Side-chain replacements in a minibinder against GrlR

The starting design is a 66-residue minibinder that lays two helices across a sheet of the Halomonas protein GrlR, a negative regulator of type III secretion.

Target: MDNGLYAVHFRAAGDEGTGVVAISDGSVNGGDRSHYYQGKLEQNGQETRATLAVSQYNPAYDSIFGSAGNFEVEVSGPSSEKGFELTGSIKGNPSQKVNISGHYLKPLV

Starting design: SFFENSMDIMQTAVEKGTISVAEQALDSAEIMLEEVKGNPEKAKRVVEMMQKLIKRIEELEKEENQ

Here is the predicted structure of the unmutated complex.
Amino acid sequence: MDNGLYAVHFRAAGDEGTGVVAISDGSVNGGDRSHYYQGKLEQNGQETRATLAVSQYNPAYDSIFGSAGNFEVEVSGPSSEKGFELTGSIKGNPSQKVNISGHYLKPLV
Amino acid sequence: SFFENSMDIMQTAVEKGTISVAEQALDSAEIMLEEVKGNPEKAKRVVEMMQKLIKRIEELEKEENQ
Repeated sequence: MDNGLYAVHFRAAGDEGTGVVAISDGSVNGGDRSHYYQGKLEQNGQETRATLAVSQYNPAYDSIFGSAGNFEVEVSGPSSEKGFELTGSIKGNPSQKVNISGHYLKPLV
Repeated sequence: SFFENSMDIMQTAVEKGTISVAEQALDSAEIMLEEVKGNPEKAKRVVEMMQKLIKRIEELEKEENQ
């Protein structure tokens, strides 16, 4: 996975959102209009695994992950050097499915 | 676009994926299908990708049993 800024599209519980993340040497940091995310990803061949801690900073917008303010997601799936398509769930809630798609935008400065 | 990039990533799973990677891609495709079902052109492309992923999984399972 190339270091860079990535656009992300996330889906859960029939709702969706978009955001931006910086990925640098497996560290993920980013956010959207209501939440920020921090986590790690590991790439093994064509598979990426990621864990993300998600925190609400702007309560004006409800979370697509339900009413929980802070939670973790665990996702995995196919990837390339410049993109990924991950599925998984909220940690501790395997019935709460999550999908995260992402693609490269620009290098980091 | 998100859709085109997702389709490109799923295609790599069809061509080079393990059973686990192809199954994960199929899970993503099922979610995408619900999202695009109001667009017949995109829905058809997602269904075709799902069929390719299923075929890849079946081929890999057959190889494991040999």

From the first helix, Phe2 rests on the target's Ala7, Val8, His9, Thr18 and His103, while Ile9 covers target residues from Pro78 to Glu85. From the second, Gln24 hydrogen-bonds to the target's Glu47 and Ser76, and Glu35 forms a salt bridge with its Arg11. All structures and effects described here are computational predictions and may not reflect real binding. Each mutant is built on and compared with the baseline, the best design so far. Replaced residues belong to the binder, and the partners they touch belong to the target.

The first mutant has arginine in place of Phe2, which lies against His9 and His103, and asparagine in place of Glu35, the partner of Arg11. Predicted binding suffers greatly, and no reliable complex emerges. Losing the aromatic ring, the salt bridge or both could be responsible.

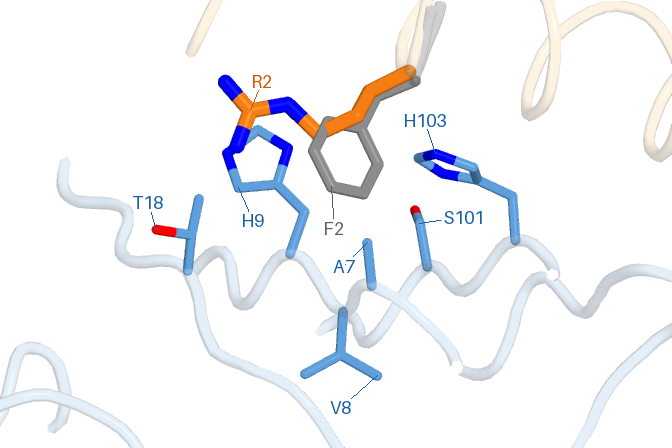
Arginine in place of Phe2 near the target's His9 and His103, with the old side chain gray, the new orange and target residues blue. In every panel, a dashed line is a polar contact in that particular model; the text goes by what most predictions agree on, which may be fewer bonds.

Next come valine in place of Ile9, phenylalanine in place of Thr12, leucine in place of Met32 and serine in place of Glu35. Ile9 covers Pro78, Thr12 grazes Gln46, and Met32 lies just within reach of Glu35's partner, Arg11. Next to the baseline, this mutant is predicted to bind far worse. Phe12 meets Gln46 and Ser80, but Val9 loses Ser79 and the salt bridge disappears. No single cause can be isolated.

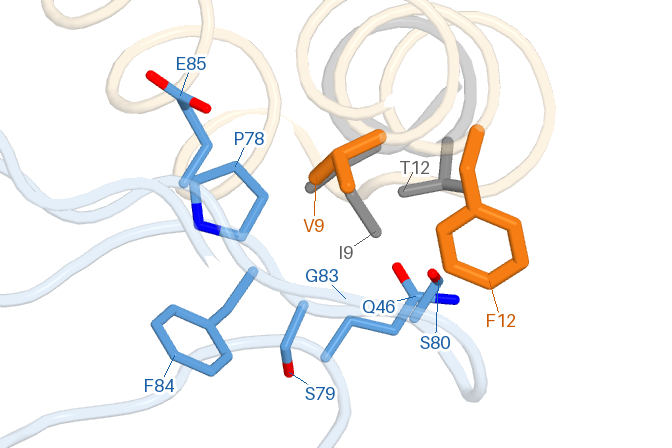
Valine and phenylalanine in place of Ile9 and Thr12, with the target's Gln46, Pro78 and Ser80.

Another mutant combines asparagine in place of Phe2, lysine in place of Ser20, phenylalanine in place of Ala25 and arginine in place of Glu35. The old residues touch His9, Glu47 (faintly), Pro78 and Arg11, respectively. The modelled interaction is severely undermined, leaving no dependable pose. Ring loss at position 2, crowding at 25 and repulsion from Arg11 are all plausible.

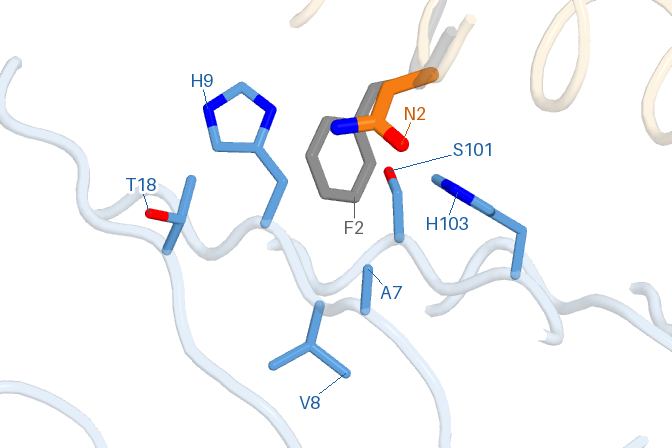
Asparagine in place of Phe2, overlaid on the baseline pose near the target's His9 and His103.

Asparagine in place of Thr12, which skims Gln46, is paired with tryptophan in place of Ile31, which contacts Arg11 and Asn99. Grafting these onto the baseline improves its predicted grip, and the mutant becomes the baseline. Trp31 keeps both partners and extends to Ala12, Lys97 and Val98, while Asn12 only brushes Ser79. The broad indole probably contributes by covering more surface.

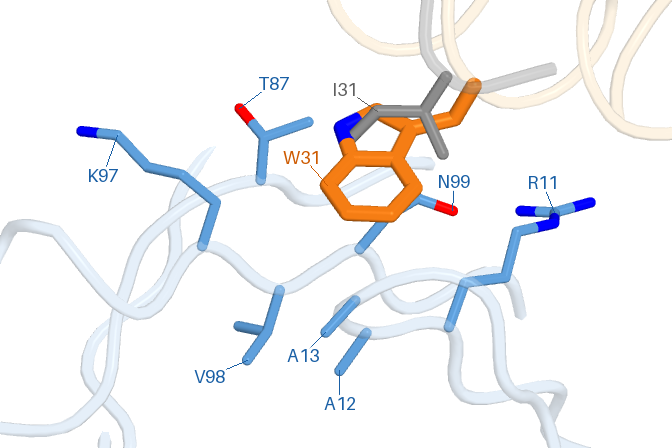
Tryptophan in place of Ile31 among the target's Arg11, Ala12, Lys97, Val98 and Asn99.

The next mutant carries alanine in place of Ser1, tyrosine in place of Phe2, aspartate in place of Asn5 and glutamate in place of Gln24. The first three border His103, and Gln24 bonds to Glu47 and Ser76. Computed binding deteriorates. Tyr2 retains only Ala7 and His103, and Glu24 brings a negative charge beside Glu47. Both poorer packing and repulsion may count.

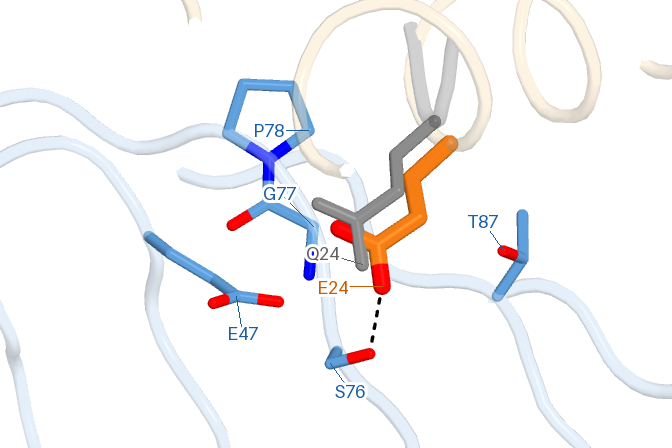
Glutamate in place of Gln24 beside the target's Glu47 and Ser76.

Histidine in place of Phe2, on the Ala7 and His9 patch, accompanies threonine in place of Val21, which contacts Gln46, Glu47 and Pro78. Following these replacements, the complex is expected to be less stable. His2 hydrogen-bonds to Arg11 but keeps only His9 of its former partners, and Thr21 keeps only Glu47. Polar groups seem a poor exchange for this packing.

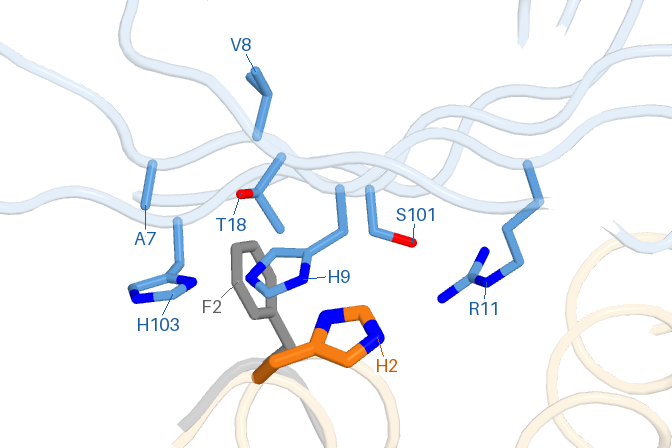
Histidine in place of Phe2 near the target's His9 and Arg11.

Aspartate in place of Asn5 and of Lys16 is then combined with alanine in place of Ser6 and threonine in place of Trp31. Asn5 touches His103, the Lys16 backbone bonds to Gln46, Ser6 bonds to Glu85, and Trp31 spans Arg11 to Asn99. Predicted binding suffers heavily, with no trustworthy placement. The lost hydroxyl, lost indole and added negative charge could each contribute.

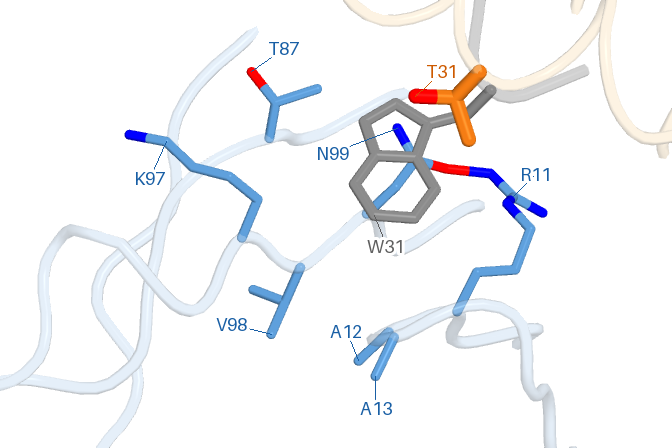
Threonine in place of Trp31 near the target's Arg11, Lys97 and Asn99.

Valine in place of Ile9, which covers Pro78 to Ser80 and Gly83 to Glu85, now comes with tyrosine in place of Met10, which has no consistent partner. This mutant is predicted to bind better and becomes the baseline. Val9 gives up Ser79 and Ser80, Tyr10 leans on Glu85, and the binder's Ala25 and Ser28 gain contact with Pro78 and a hydrogen bond to Glu85, respectively. The smaller valine may let the helices settle.

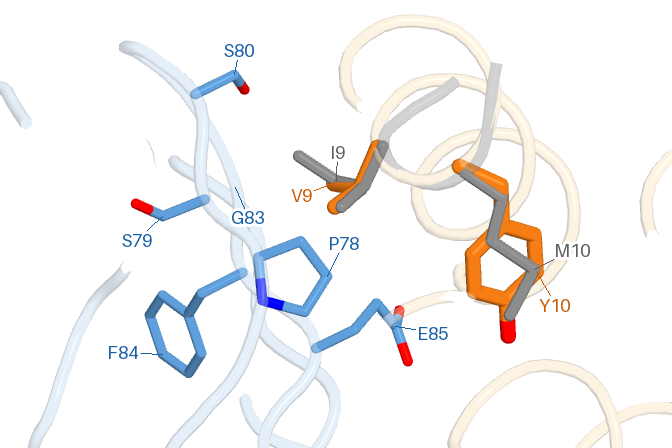
Valine and tyrosine in place of Ile9 and Met10, with the target's Pro78, Phe84 and Glu85.

The following mutant has glutamate in place of Ser20, leucine in place of Ala22 and of Met32, and serine in place of Glu35. Ser20 and Ala22 have no steady partners, Met32 grazes Arg11, and Glu35 pairs with Arg11 near the like-charged Glu16. The modelled interaction is reinforced, and all these replacements are carried forward. Glu20 forms a salt bridge with Arg49, despite nearby Glu47, while the leucines add no contacts. Ser35 hydrogen-bonds to Arg11, perhaps helping by removing repulsion from Glu16. With Val9, Leu32 and Ser35 all now accepted, their earlier poor showing may reflect Phe12 or the different background.

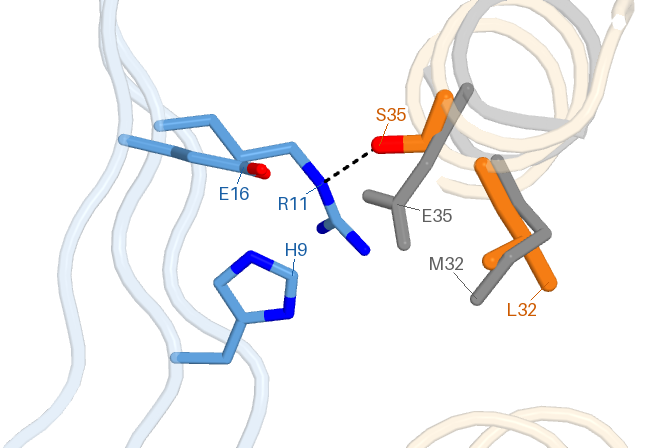
Serine and leucine in place of Glu35 and Met32, near the target's Arg11 and Glu16.

Serine in place of Asn5, against His103, is tested with isoleucine in place of Val9, against Pro78 and Phe84. Grafting them onto the baseline loosens its predicted grip. Both keep their partners, but the binder's Glu20 loses Arg49 and its Val21 loses Glu47 and Pro78. The longer isoleucine may nudge the second helix away.

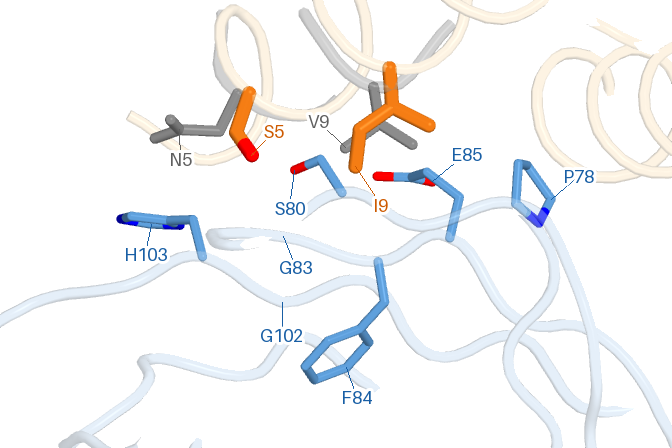
Isoleucine and serine in place of Val9 and Asn5, with the target's Pro78, Phe84 and His103.

Glutamine in place of Ser6 and phenylalanine in place of Ser35 alter the hydrogen-bond partners of Glu85 and Arg11. Computed binding deteriorates sharply, and no convincing complex forms. Either side chain may be too large for a site that serine suits.

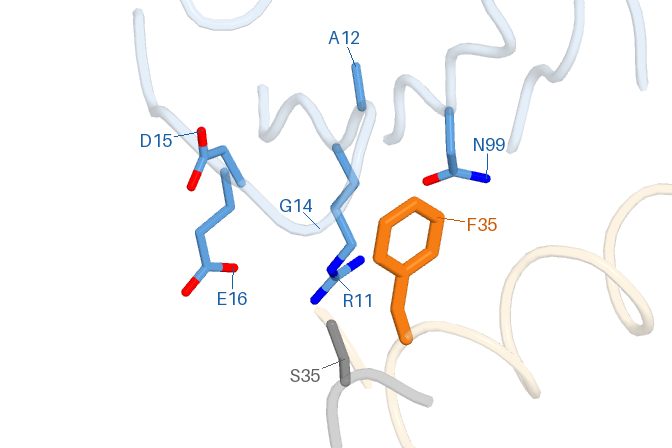
Phenylalanine in place of Ser35 near the target's Arg11 and Glu16.

Aspartate in place of Ser6, again at Glu85, comes with valine in place of Ala13, which scarcely reaches Pro78. The resulting complex is expected to be much less stable. Val13 meets Pro78 and Asp6 gains bonds to Arg11 and Ser101, but Asp6 also presses its charge against Glu85, and the Arg49 salt bridge is lost. The new contacts apparently cannot offset these costs.

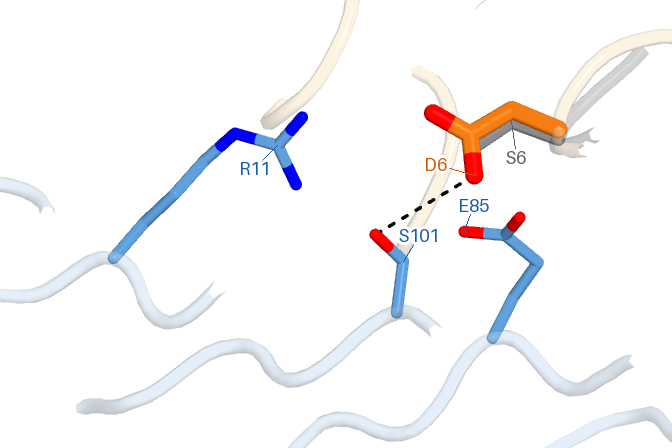
Aspartate in place of Ser6 among the target's Arg11, Glu85 and Ser101.

Tyrosine in place of Asn5, beside His103, is paired with alanine in place of Trp31, which covers Arg11, Ala12 and Lys97 to Asn99. Predicted binding suffers. Tyr5 still touches His103, but Ala31 hardly reaches Arg11 and Asn99, and the binder's Tyr10, Ser28 and Ser35 lose their hydrogen bonds. This suggests that the indole also steadies neighbouring contacts.

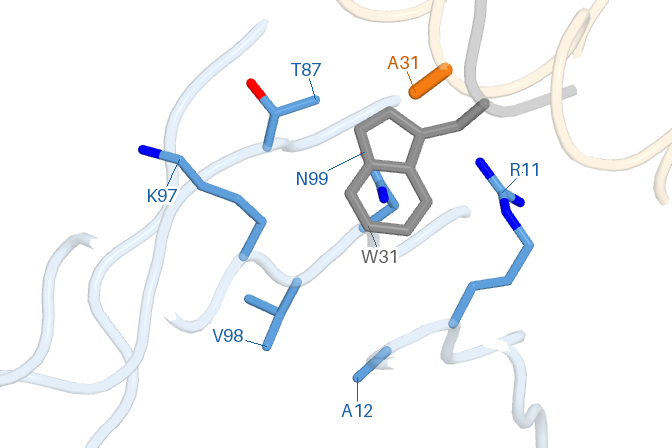
Alanine in place of Trp31 near the target's Arg11, Lys97 and Asn99.

Isoleucine in place of Val9, over Pro78, returns alongside histidine in place of Gln24, which bonds to Glu47 and Ser76. Next to the baseline, the mutant is predicted to bind far worse. His24 holds Glu47 but not Ser76, perhaps because a ring cannot bridge them as the flexible amide does. As in the previous Ile9 mutant, the Arg49 salt bridge goes.

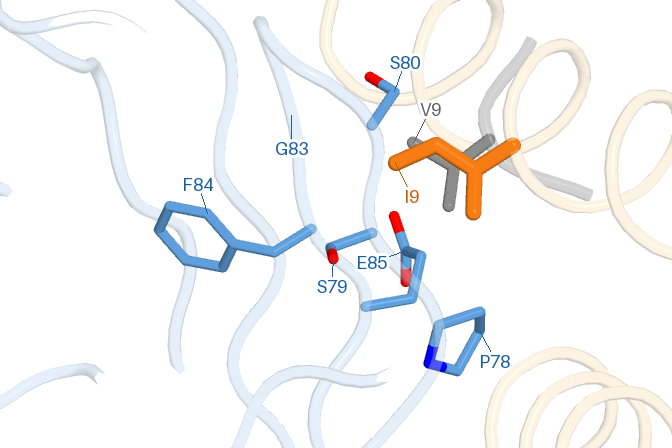
Isoleucine in place of Val9 against the target's Pro78, Phe84 and Glu85.

Methionine in place of Phe2, on the His9 patch, joins valine in place of Ser28, which bonds to Glu85. The modelled interaction is badly undermined, and the binder's position becomes uncertain. Methionine lacks a flat ring and valine lacks a hydroxyl, and either deficit might matter.

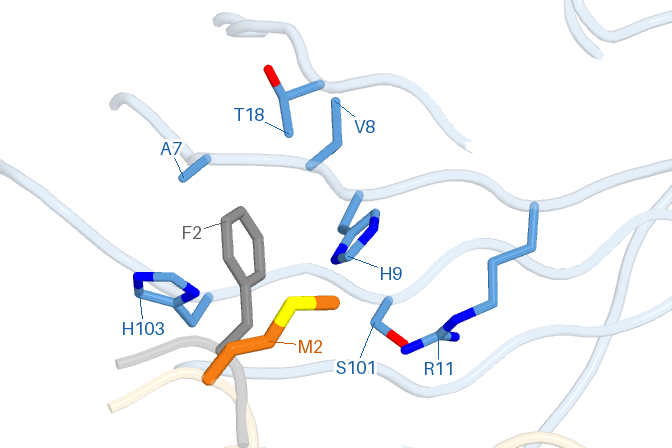
Methionine in place of Phe2 near the target's Ala7, His9 and His103.

Proline in place of Tyr10, which now hydrogen-bonds to Glu85, comes with glutamate in place of Lys16, which rests on Gln46. These greatly loosen the predicted grip, leaving no credible pose. Proline lacks a backbone hydrogen-bond donor and probably disrupts the first helix, although the charge reversal may also contribute.

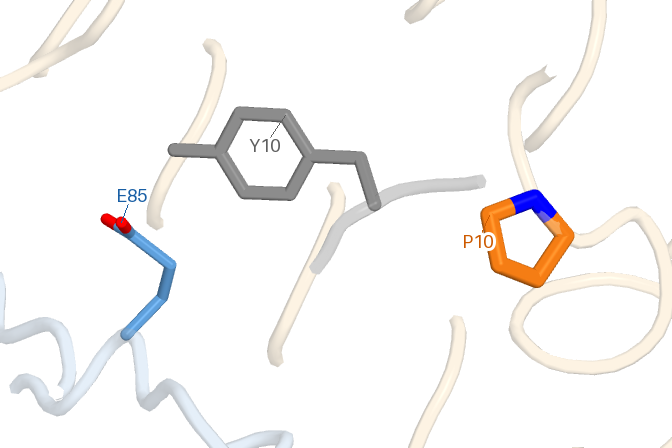
Proline in place of Tyr10, overlaid on the baseline pose beside the target's Glu85.

Another mutant has histidine in place of Ser6, leucine in place of Ala13 and of Ser28, and glutamine in place of Val21. Both serines bond to Glu85, while Ala13 and Val21 border Pro78. Computed binding deteriorates greatly, with no reliable arrangement. Every replacement adds bulk, so crowding is a reasonable explanation.

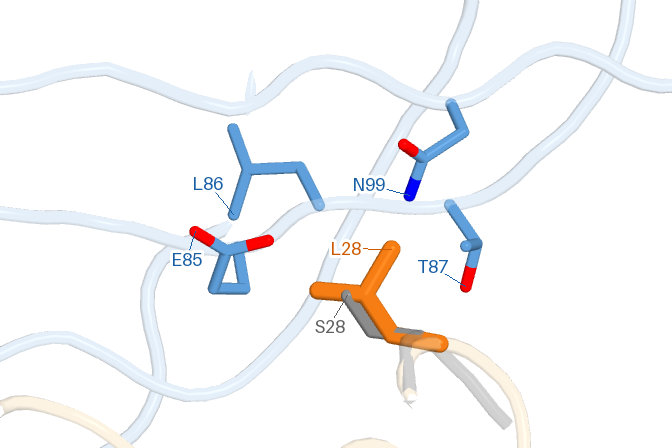
Leucine in place of Ser28, overlaid on the baseline pose near the target's Glu85, Thr87 and Asn99.

Proline in place of Lys16, against Gln46, is combined with leucine in place of Ala25, against Pro78. The complex is expected to be far less stable and takes no well-defined shape. Proline may distort the helix, and leucine, like phenylalanine earlier, may not fit beside Pro78.

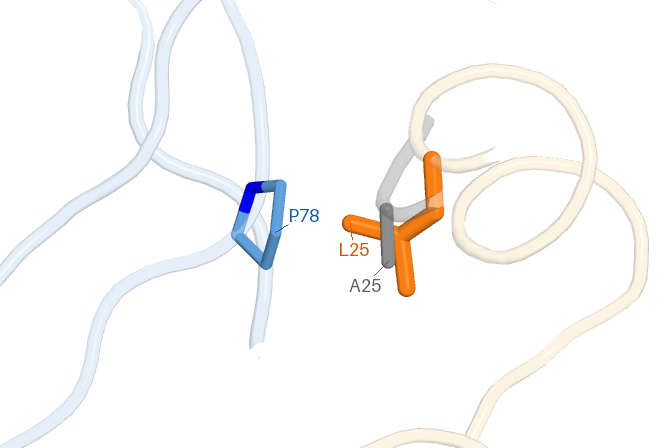
Leucine in place of Ala25 beside the target's Pro78.

Tryptophan in place of Phe2, on the His9 patch, is paired with lysine in place of Glu20, the partner of Arg49. Predicted binding is essentially unaffected, and the baseline stands. Trp2 keeps all of phenylalanine's partners, while Lys20 pairs with Glu47 and lies near the like-charged Arg49. Either charge seems to find both attraction and repulsion here.

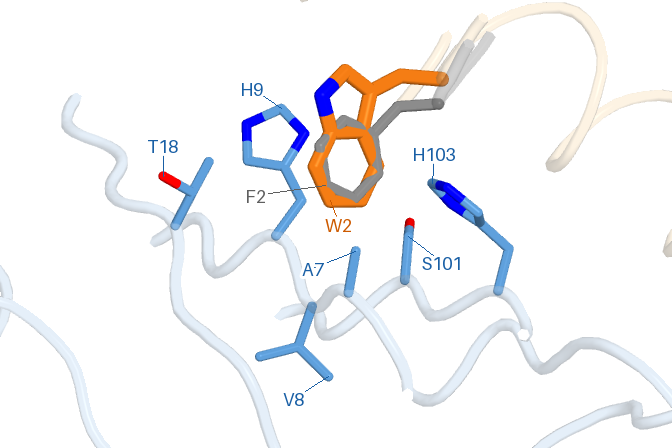
Tryptophan in place of Phe2 against the target's Ala7, Val8, His9, Thr18 and His103.

The best design overall carries Val9, Tyr10, Asn12, Glu20, Leu22, Trp31, Leu32 and Ser35. It is predicted to bind far better than the start, with a confidently modelled interface.

Final design: SFFENSMDVYQNAVEKGTIEVLEQALDSAEWLLESVKGNPEKAKRVVEMMQKLIKRIEELEKEENQ

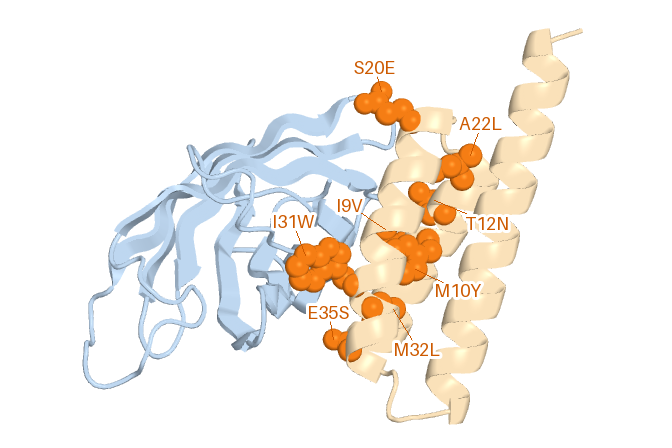
The final complex, with the target pale blue, the binder pale orange and side chains that differ from the start as orange spheres.

Although every mutant combines replacements, the predictions consistently favor large, mainly nonpolar aromatics at both ends of the interface: phenylalanine or tryptophan at binder position 2, over the target's His9 and His103, and tryptophan at 31, over its Arg11 and Lys97 to Asn99. Between them, they favor small side chains facing the target's Pro78, with valine at 9 and 21 and alanine at 25. The target's Glu85 suits hydroxyls, from serines at 6 and 28 and tyrosine at 10. Glutamine at 24 bridges the target's Glu47 and Ser76, serine at 35 serves its Arg11, and position 20 appears to accept either charge. The predictions argue against acids at 6 or 24, extra bulk in the centre, prolines in the first helix, and the loss of either aromatic anchor.